The target was LALA0S15e01816g1_1 from Saccharomycetaceae: MSLFRTLQSRPRIITLFTHDVASKPSTLIMQQLRAGSSDKYEIEVHTKFPTLDQLKYMNGINSAALQAQVPNLSTLLLKDTTYETFNKDLKKCVSLKSWNSSSSLWVDWEKQKLGNDASSIKSALESV

The starting antibody Fv (chains H: and L:, each numbered sequentially) was: VH: QVQLVQSGAEVKKPGASVKVSCKASGYTFTGSVIHWVRQAPGQGLEWMGYIFILINDTKYNEKFKGKATMTSDTSASTAYMELSSLRSDDTAVYYCARSLLENPRRWDYWGQGTTVTVSS VL: DIVMTQSPSTLSASVGDRVTITCKASQSVYSFLAWYQQKPGKAPKLLISDASTLQSGVPSRFSGSGSGTEFTLTISSLQPDDFATYFCQQSRGGRSTFGQGTKLEIK

The predicted pose of the binder on its target:
Amino acid sequence: MSLFRTLQSRPRIITLFTHDVASKPSTLIMQQLRAGSSDKYEIEVHTKFPTLDQLKYMNGINSAALQAQVPNLSTLLLKDTTYETFNKDLKKCVSLKSWNSSSSLWVDWEKQKLGNDASSIKSALESV
Amino acid sequence: QVQLVQSGAEVKKPGASVKVSCKASGYTFTGSVIHWVRQAPGQGLEWMGYIFILINDTKYNEKFKGKATMTSDTSASTAYMELSSLRSDDTAVYYCARSLLENPRRWDYWGQGTTVTVSS
Amino acid sequence: DIVMTQSPSTLSASVGDRVTITCKASQSVYSFLAWYQQKPGKAPKLLISDASTLQSGVPSRFSGSGSGTEFTLTISSLQPDDFATYFCQQSRGGRSTFGQGTKLEIK
């Protein structure tokens, strides 16, 4: 079953998950997202830890990049949806060692691509 | 309290330039986008462009490229829009509005407007 | 550019009436649609974002619906304070365009 055939098409969203929008990893990714063809997708900024469903989906896309960003990934994937880390402020997650402060995570939900640095998002955007 | 306060009304002659300011308070200025909107007398609203404060990045409506220049001074929590080579049809009220990076489509606070009058 | 067309251009109604204003987009804007109220000499005031999300402090008599290319603003029971001009705004791709406005006049 697909609701897309009876509803409007959905936007292509690329989400930046960041504990600090002003951090260098975040600003470098944001600059790539805004360069060139930014009209082809919507940019979303999230400062809260992914939901469990989002985390499971992202793990299926690129578990290595996700693990680098989320040190306790394997433990979190076993928790229930109400576990305190999900939707928690990413700044707090850094202090709790659930989020790597040296990088930020971008996710292209439609194209099923994910990375944690500016070179990976630049490569992903060029491959279309 | 979040507040955007704009500079006062300006009367200019054709060919001059004007710089409108928009001072923000009550929130973290670098966490926002400042949008600029024009409203000619008796007319509707027209988006001119925005400035993404944190990375000092701008996007312009094509109609205003070369006419408007958007800048900011983060130490003063102030955004600016300069209009060059003014003509009588640049006479309008100019508004600034903010959105936060988490939802850039929600323009929840607006400045009071700055009337720019261009006349011989 | 995405053109936003509002209807009607002018609407006369009485206190207590249910009022509906329509906005049509020339192409899909998904749910990236906002509604503003503007009174003479004042800046626009955000009423609704993302097609249907009511802004804090806006009376519950205001509601928005729609997606894609057609949107409505409804005032369920018109009050004297609602005399104003109303604008829709699309923001697809970080570029905004406004509808031409609907002037709501109290009979």
């Amino acid at each position: 079953m697909s609701l897309f055939r009876t509803l409007q098409s959905r936007p292509r969203i690329i989400t930046l998950f960041t504990h600090d929008v002003a951090s260098k990893p975040s600003t470098l990714i944001m600059q790539q997202l805004r360069a060139g063809s930014s009209d082809k997708y919507e940019i979303e900024v999230h400062t809260k830890f992914p939901t469990l469903d989002q985390l499971k989906y992202m793990n299926g896309i690129n578990s290595a990049a996700l693990q680098a960003q989320v040190p306790n990934l394997s433990t979190l994937l076993l928790k229930d949806t109400t576990y305190e880390t999900f939707n928690k402020d990413l700044k707090k997650c850094v202090s709790l060692k659930s989020w790597n402060s040296s990088s930020s995570l971008w996710v292209d939900w439609e194209k099923q691509k994910l990375g944690n640095d500016a070179s990976s998002i630049k490569s992903a955007l060029e491959s279309v | 309290q979040v507040q955007l306060v704009q500079s006062g009304a300006e009367v200019k002659k054709p060919g001059a330039s004007v710089k409108v300011s928009c001072k923000a308070s009550g929130y973290t200025f670098t966490g926002s986008v400042i949008h600029w909107v024009r409203q000619a007398p008796g007319q509707g609203l027209e988006w001119m462009g925005y400035i993404f404060i944190l990375i000092n990045d701008t996007k312009y409506n094509e109609k205003f490229k070369g006419k408007a220049t958007m800048t900011s001074d983060t130490s003063a929590s102030t955004a600016y829009m300069e209009l060059s080579s003014l003509r009588s049809d640049d006479t309008a009220v100019y508004y600034c509005a903010r959105s936060l990076l988490e939802n850039p489509r929600r323009w929840d606070y607006w400045g009071q407007g700055t009337t720019v009058t261009v006349s011989s | 550019d995405i053109v936003m067309t509002q209807s009607p251009s002018t609407l006369s109604a009485s206190v207590g009436d249910r009022v509906t204003i329509t906005c049509k987009a020339s192409q899909s804007v998904y749910s990236f649609l906002a509604w503003y109220q503007q009174k003479p000499g004042k800046a626009p005031k955000l009423l609704i974002s993302d097609a249907s999300t009511l802004q804090s402090g806006v009376p519950s008599r205001f509601s928005g619906s729609g997606s894609g290319t057609e949107f409505t603003l409804t005032i369920s029971s018109l009050q004297p304070d609602d005399f104003a001009t109303y604008f829709c705004q699309q923001s697809r791709g970080g570029r905004s365009t406004f509808g031409q406005g609907t002037k709501l006049e109290i009979k």

Every structure and binding outcome described here was computed, not measured.

The first mutant, H:Y50F/H:K59H, was predicted to be severely damaging relative to the starting design, which remained the template. H:Y50 had lain against target R34 and hydrogen-bonded to it, while H:K59 had only grazed target R34, S38 and D39. The mutant could not be placed reliably on the target. Loss of the tyrosine hydroxyl was a plausible cause, but neither edit was tested alone.

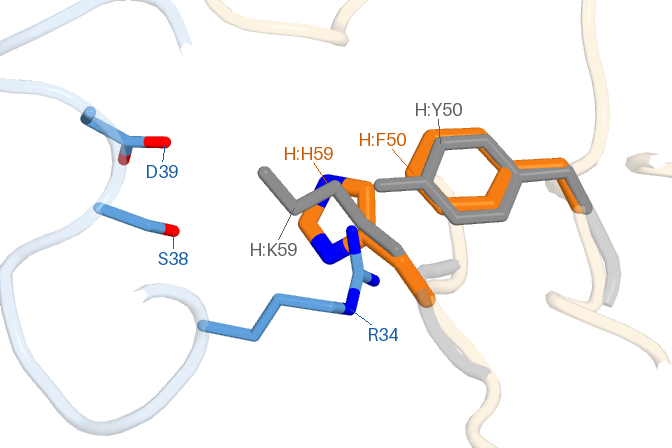
H:Y50F/H:K59H laid onto the template pose, with old side chains in gray, new ones in orange and target R34, S38 and D39 in blue. These views use one predicted model apiece and draw its polar contacts as dashes; only those that persist from model to model count as bonds in the text.

H:F52E was predicted to be damaging. The phenylalanine had rested on target M30 and R34. With glutamate, the antibody adopted a different pose, in which H:E52 contacted target F4 and hydrogen-bonded to its backbone, close to the like charge of target D53. A carboxylate was apparently a poor substitute for the ring, even with an arginine at the original site.

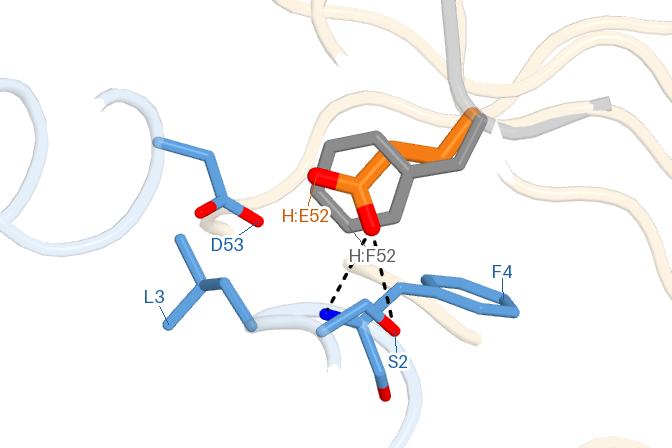
H:F52E near target S2, L3, F4 and D53, with the template laid onto the mutant's pose.

For H:F52S/H:D57E, the predicted effect was highly damaging. Serine removed the ring that had covered target M30 and R34, and glutamate lengthened the side chain that had formed a salt bridge with R34. No dependable pose emerged, and the two effects could not be separated.

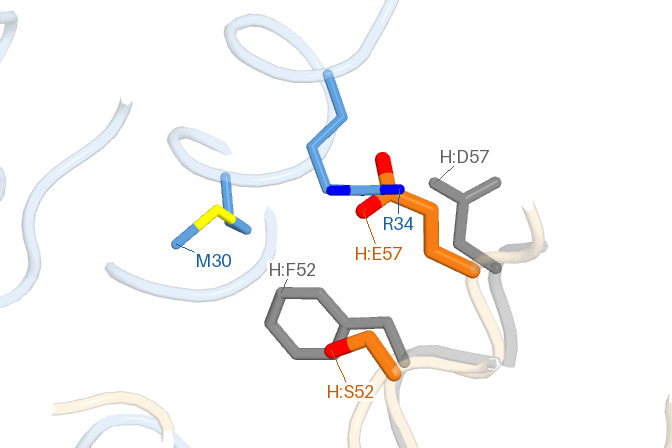
H:F52S/H:D57E laid onto the template pose beside target M30 and R34.

In the light chain, L:Y30N was predicted to be severely damaging. This CDR-L1 tyrosine had lain along the target loop residues S9, R10 and P11, and without it the binding geometry was uncertain. Asparagine was probably too small and polar to cover that stretch.

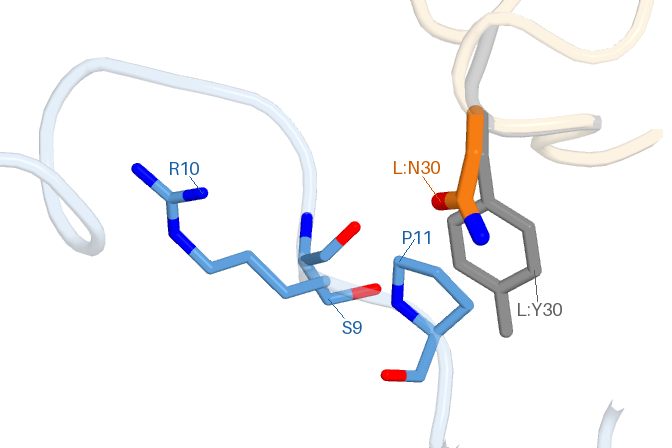
L:Y30N laid onto the template pose beside target S9, R10 and P11.

The prediction for H:F52N was strongly damaging. The aromatic contact with target M30 and R34 was removed, and no well-defined complex formed in the model. Together with H:F52E, this suggested that the helical patch needed a broad, largely nonpolar partner in CDR-H2.

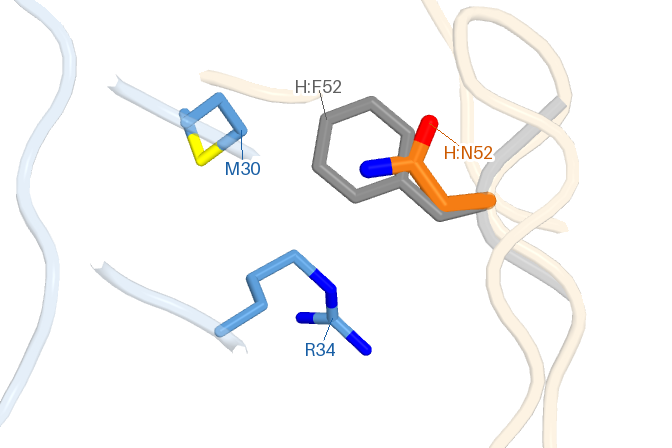
H:F52N laid onto the template pose beside target M30 and R34.

L:R92E, a charge reversal in CDR-L3, was predicted to be highly damaging. Although the arginine had made only marginal contact with target E42, the mutant had no reliable pose. Charges act beyond touching distance, so repulsion between the two glutamates was a reasonable explanation.

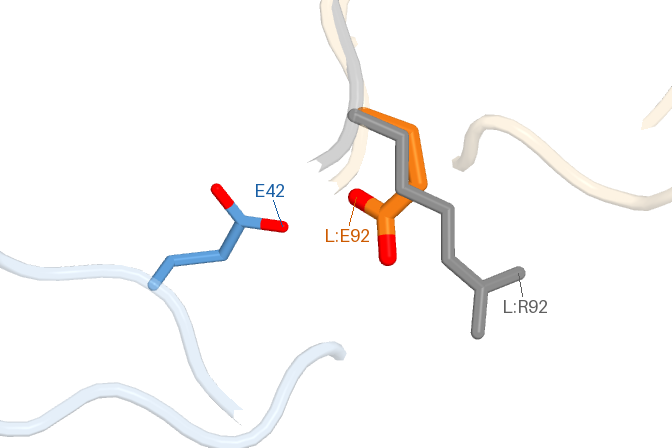
L:R92E laid onto the template pose beside target E42.

At the same position, L:R92K was predicted to be tolerated, with no clear change, and was not carried forward. Lysine brushed target E42 much as arginine had. The pair of mutants implied that charge mattered more here than the exact shape of the side chain.

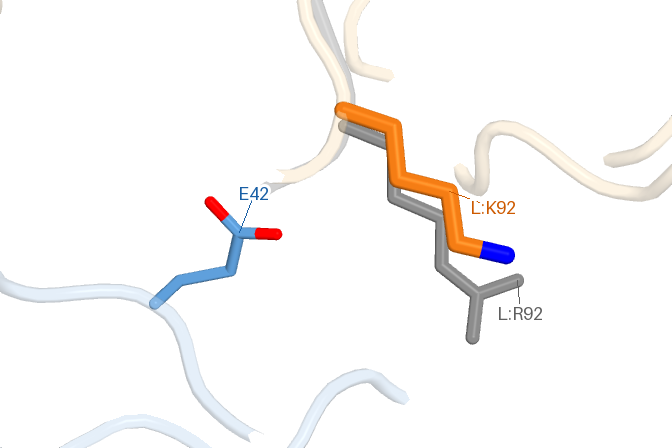
L:R92K beside target E42.

H:G31K/H:D57F was predicted to be advantageous and became the template. In CDR-H1, H:G31 had made no consistent contact, whereas the lysine reached target V21, despite approaching the like charge of target K91. In CDR-H2, the salt bridge from H:D57 to target R34 gave way to phenylalanine packing against that arginine. Nearby, H:I55 gained contact with target M30, and H:Y50 lost its packing against R34. An aromatic ring can pair well with arginine, and the lysine stem is nonpolar, so the new packing may have outweighed the losses. Neither edit could be credited individually.

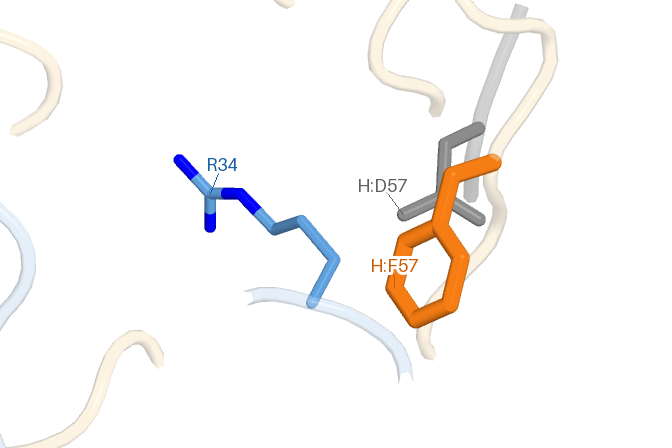
H:D57F beside target R34.

Against this template, H:V33F was predicted to be severely damaging. The CDR-H1 valine had not engaged the target consistently. Phenylalanine met target P11, but in a different pose, which suggested that its bulk did not fit the original arrangement.

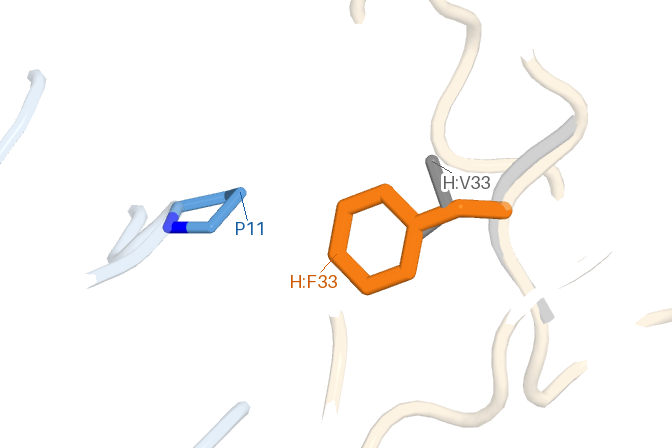
H:V33F near target P11, with the template laid onto the mutant's pose.

L:F32R had a strongly damaging predicted effect. The CDR-L1 phenylalanine had packed against both P11 and E42 of the target. Arginine kept the E42 contact and added a salt bridge to it, but no longer packed against P11. The new charge pair apparently could not make up for the loss of an aromatic ring against proline.

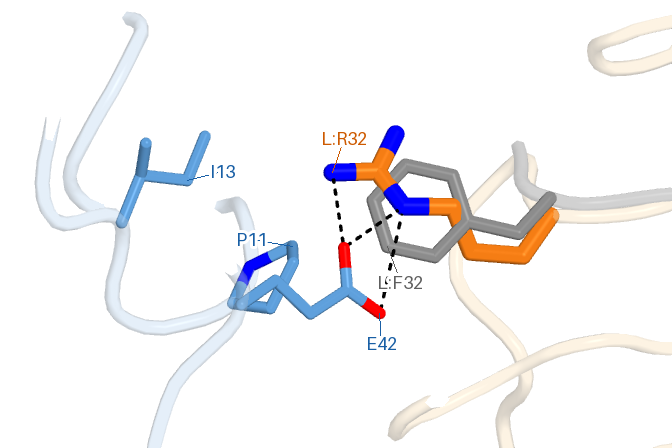
L:F32R beside target P11, I13 and E42.

The double mutant L:F32R/L:G94N was predicted to be damaging, though less so than L:F32R alone. Arginine again formed a salt bridge with target E42 and gave up the packing against P11. In CDR-L3, L:G94 had skimmed target E42, while asparagine made glancing contacts with target R34, S38, Y41 and I43. L:G94N thus seemed to soften the loss, but such light contacts did not clearly explain why.

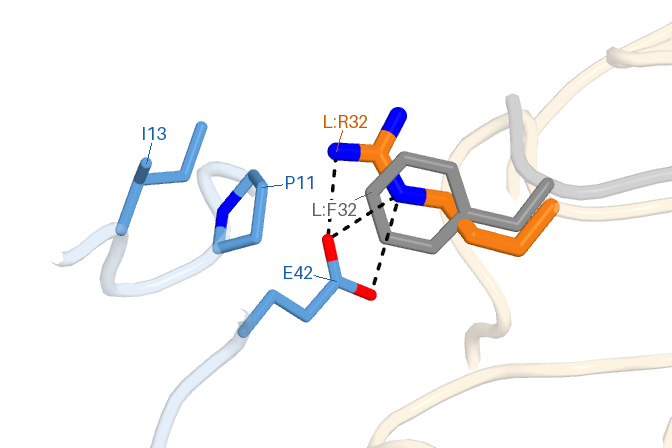
L:F32R in the double mutant, beside target P11, I13 and E42.

H:L54V was predicted to be tolerated, leaving the template unchanged. The CDR-H2 leucine had contacted target V21, A22 and T27. The shorter valine retained A22 and T27, and elsewhere H:E102 gained contact with target T47. A smaller hydrophobic residue appeared sufficient, perhaps because the gain offset the loss.

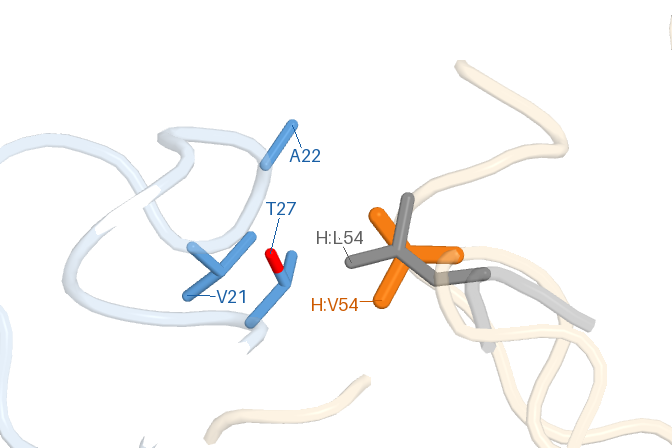
H:L54V beside target V21, A22 and T27.

For L:Y30L, the predicted outcome was severely damaging. Whereas tyrosine had spanned target S9, R10 and P11, leucine held no stable contact, and the pose changed. Since both a polar and an aliphatic replacement had fared badly, the loop probably favored the reach and flat face of the ring.

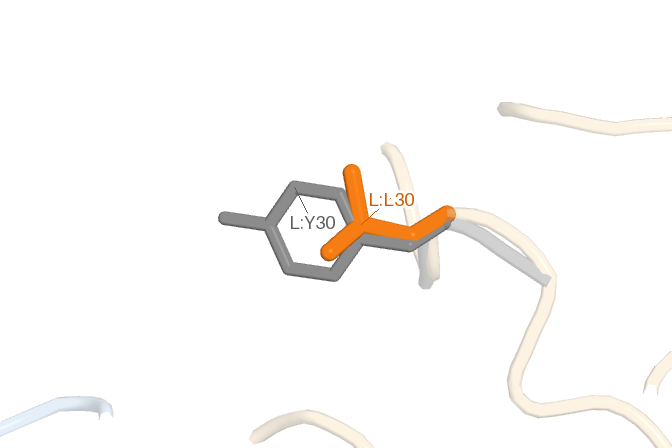
L:Y30L, with the template laid onto the mutant's pose.

H:F52Y was predicted to be tolerated, performing about as well as the template, which was kept. Tyrosine lay against target M30 and R34 just as phenylalanine had. Set beside the glutamate and asparagine mutants, this pointed to the ring as the important feature, with the hydroxyl making little difference.

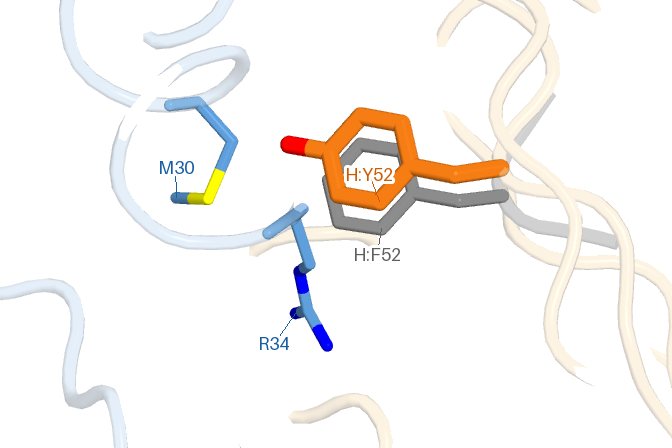
H:F52Y beside target M30 and R34.

In CDR-H3, H:L101I was predicted to be advantageous and was retained. Leucine had packed against target V21 alone, while isoleucine also engaged V45 on a target strand. The two side chains are alike in size and hydrophobicity, so the benefit most likely came from branching that better matched this pair of valines.

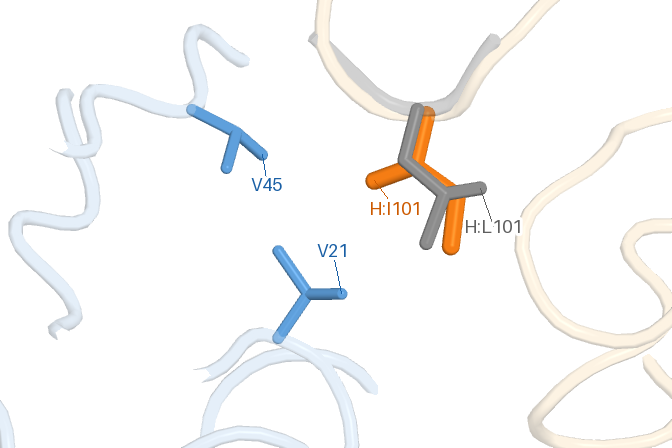
H:L101I beside target V21 and V45.

The best design overall was therefore H:G31K/H:D57F/H:L101I. Its modelled interface was confident, and the combined edits were predicted to be highly advantageous over the starting design.

Its sequence was: VH: QVQLVQSGAEVKKPGASVKVSCKASGYTFTKSVIHWVRQAPGQGLEWMGYIFILINFTKYNEKFKGKATMTSDTSASTAYMELSSLRSDDTAVYYCARSLIENPRRWDYWGQGTTVTVSS VL: DIVMTQSPSTLSASVGDRVTITCKASQSVYSFLAWYQQKPGKAPKLLISDASTLQSGVPSRFSGSGSGTEFTLTISSLQPDDFATYFCQQSRGGRSTFGQGTKLEIK

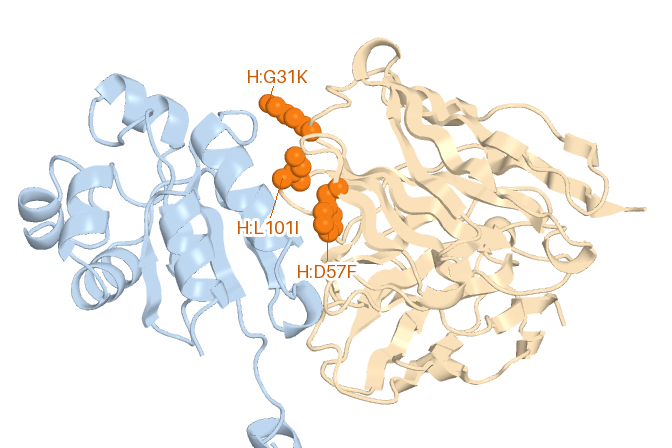
The whole final complex, with the target in pale blue, the antibody in pale orange and the H:G31K/H:D57F/H:L101I side chains as orange spheres.

Overall, the predictions favored a binder that covered this target with aromatic and aliphatic side chains. CDR-H2 carried the interface on the target's helical face at T27, M30, Q31 and R34, with phenylalanine or tyrosine at H:52, leucine or valine at H:54, and a hydrogen bond from H:Y50 to R34. H:I55 also packed there but was never varied. Phenylalanine at H:57 and lysine at H:31 were favored as a pair, and isoleucine at H:101 suited target V21 and V45. Around target S9 to P11 and E42, the predictions favored the rings of L:Y30 and L:F32 and a positive charge at L:92, alongside a backbone hydrogen bond from L:G93 to E42. They disfavored nonaromatic replacements at H:52, L:30 and L:32, even one that added a salt bridge, as well as an acidic residue at L:92, a bulky ring at H:33 and the combination H:Y50F/H:K59H.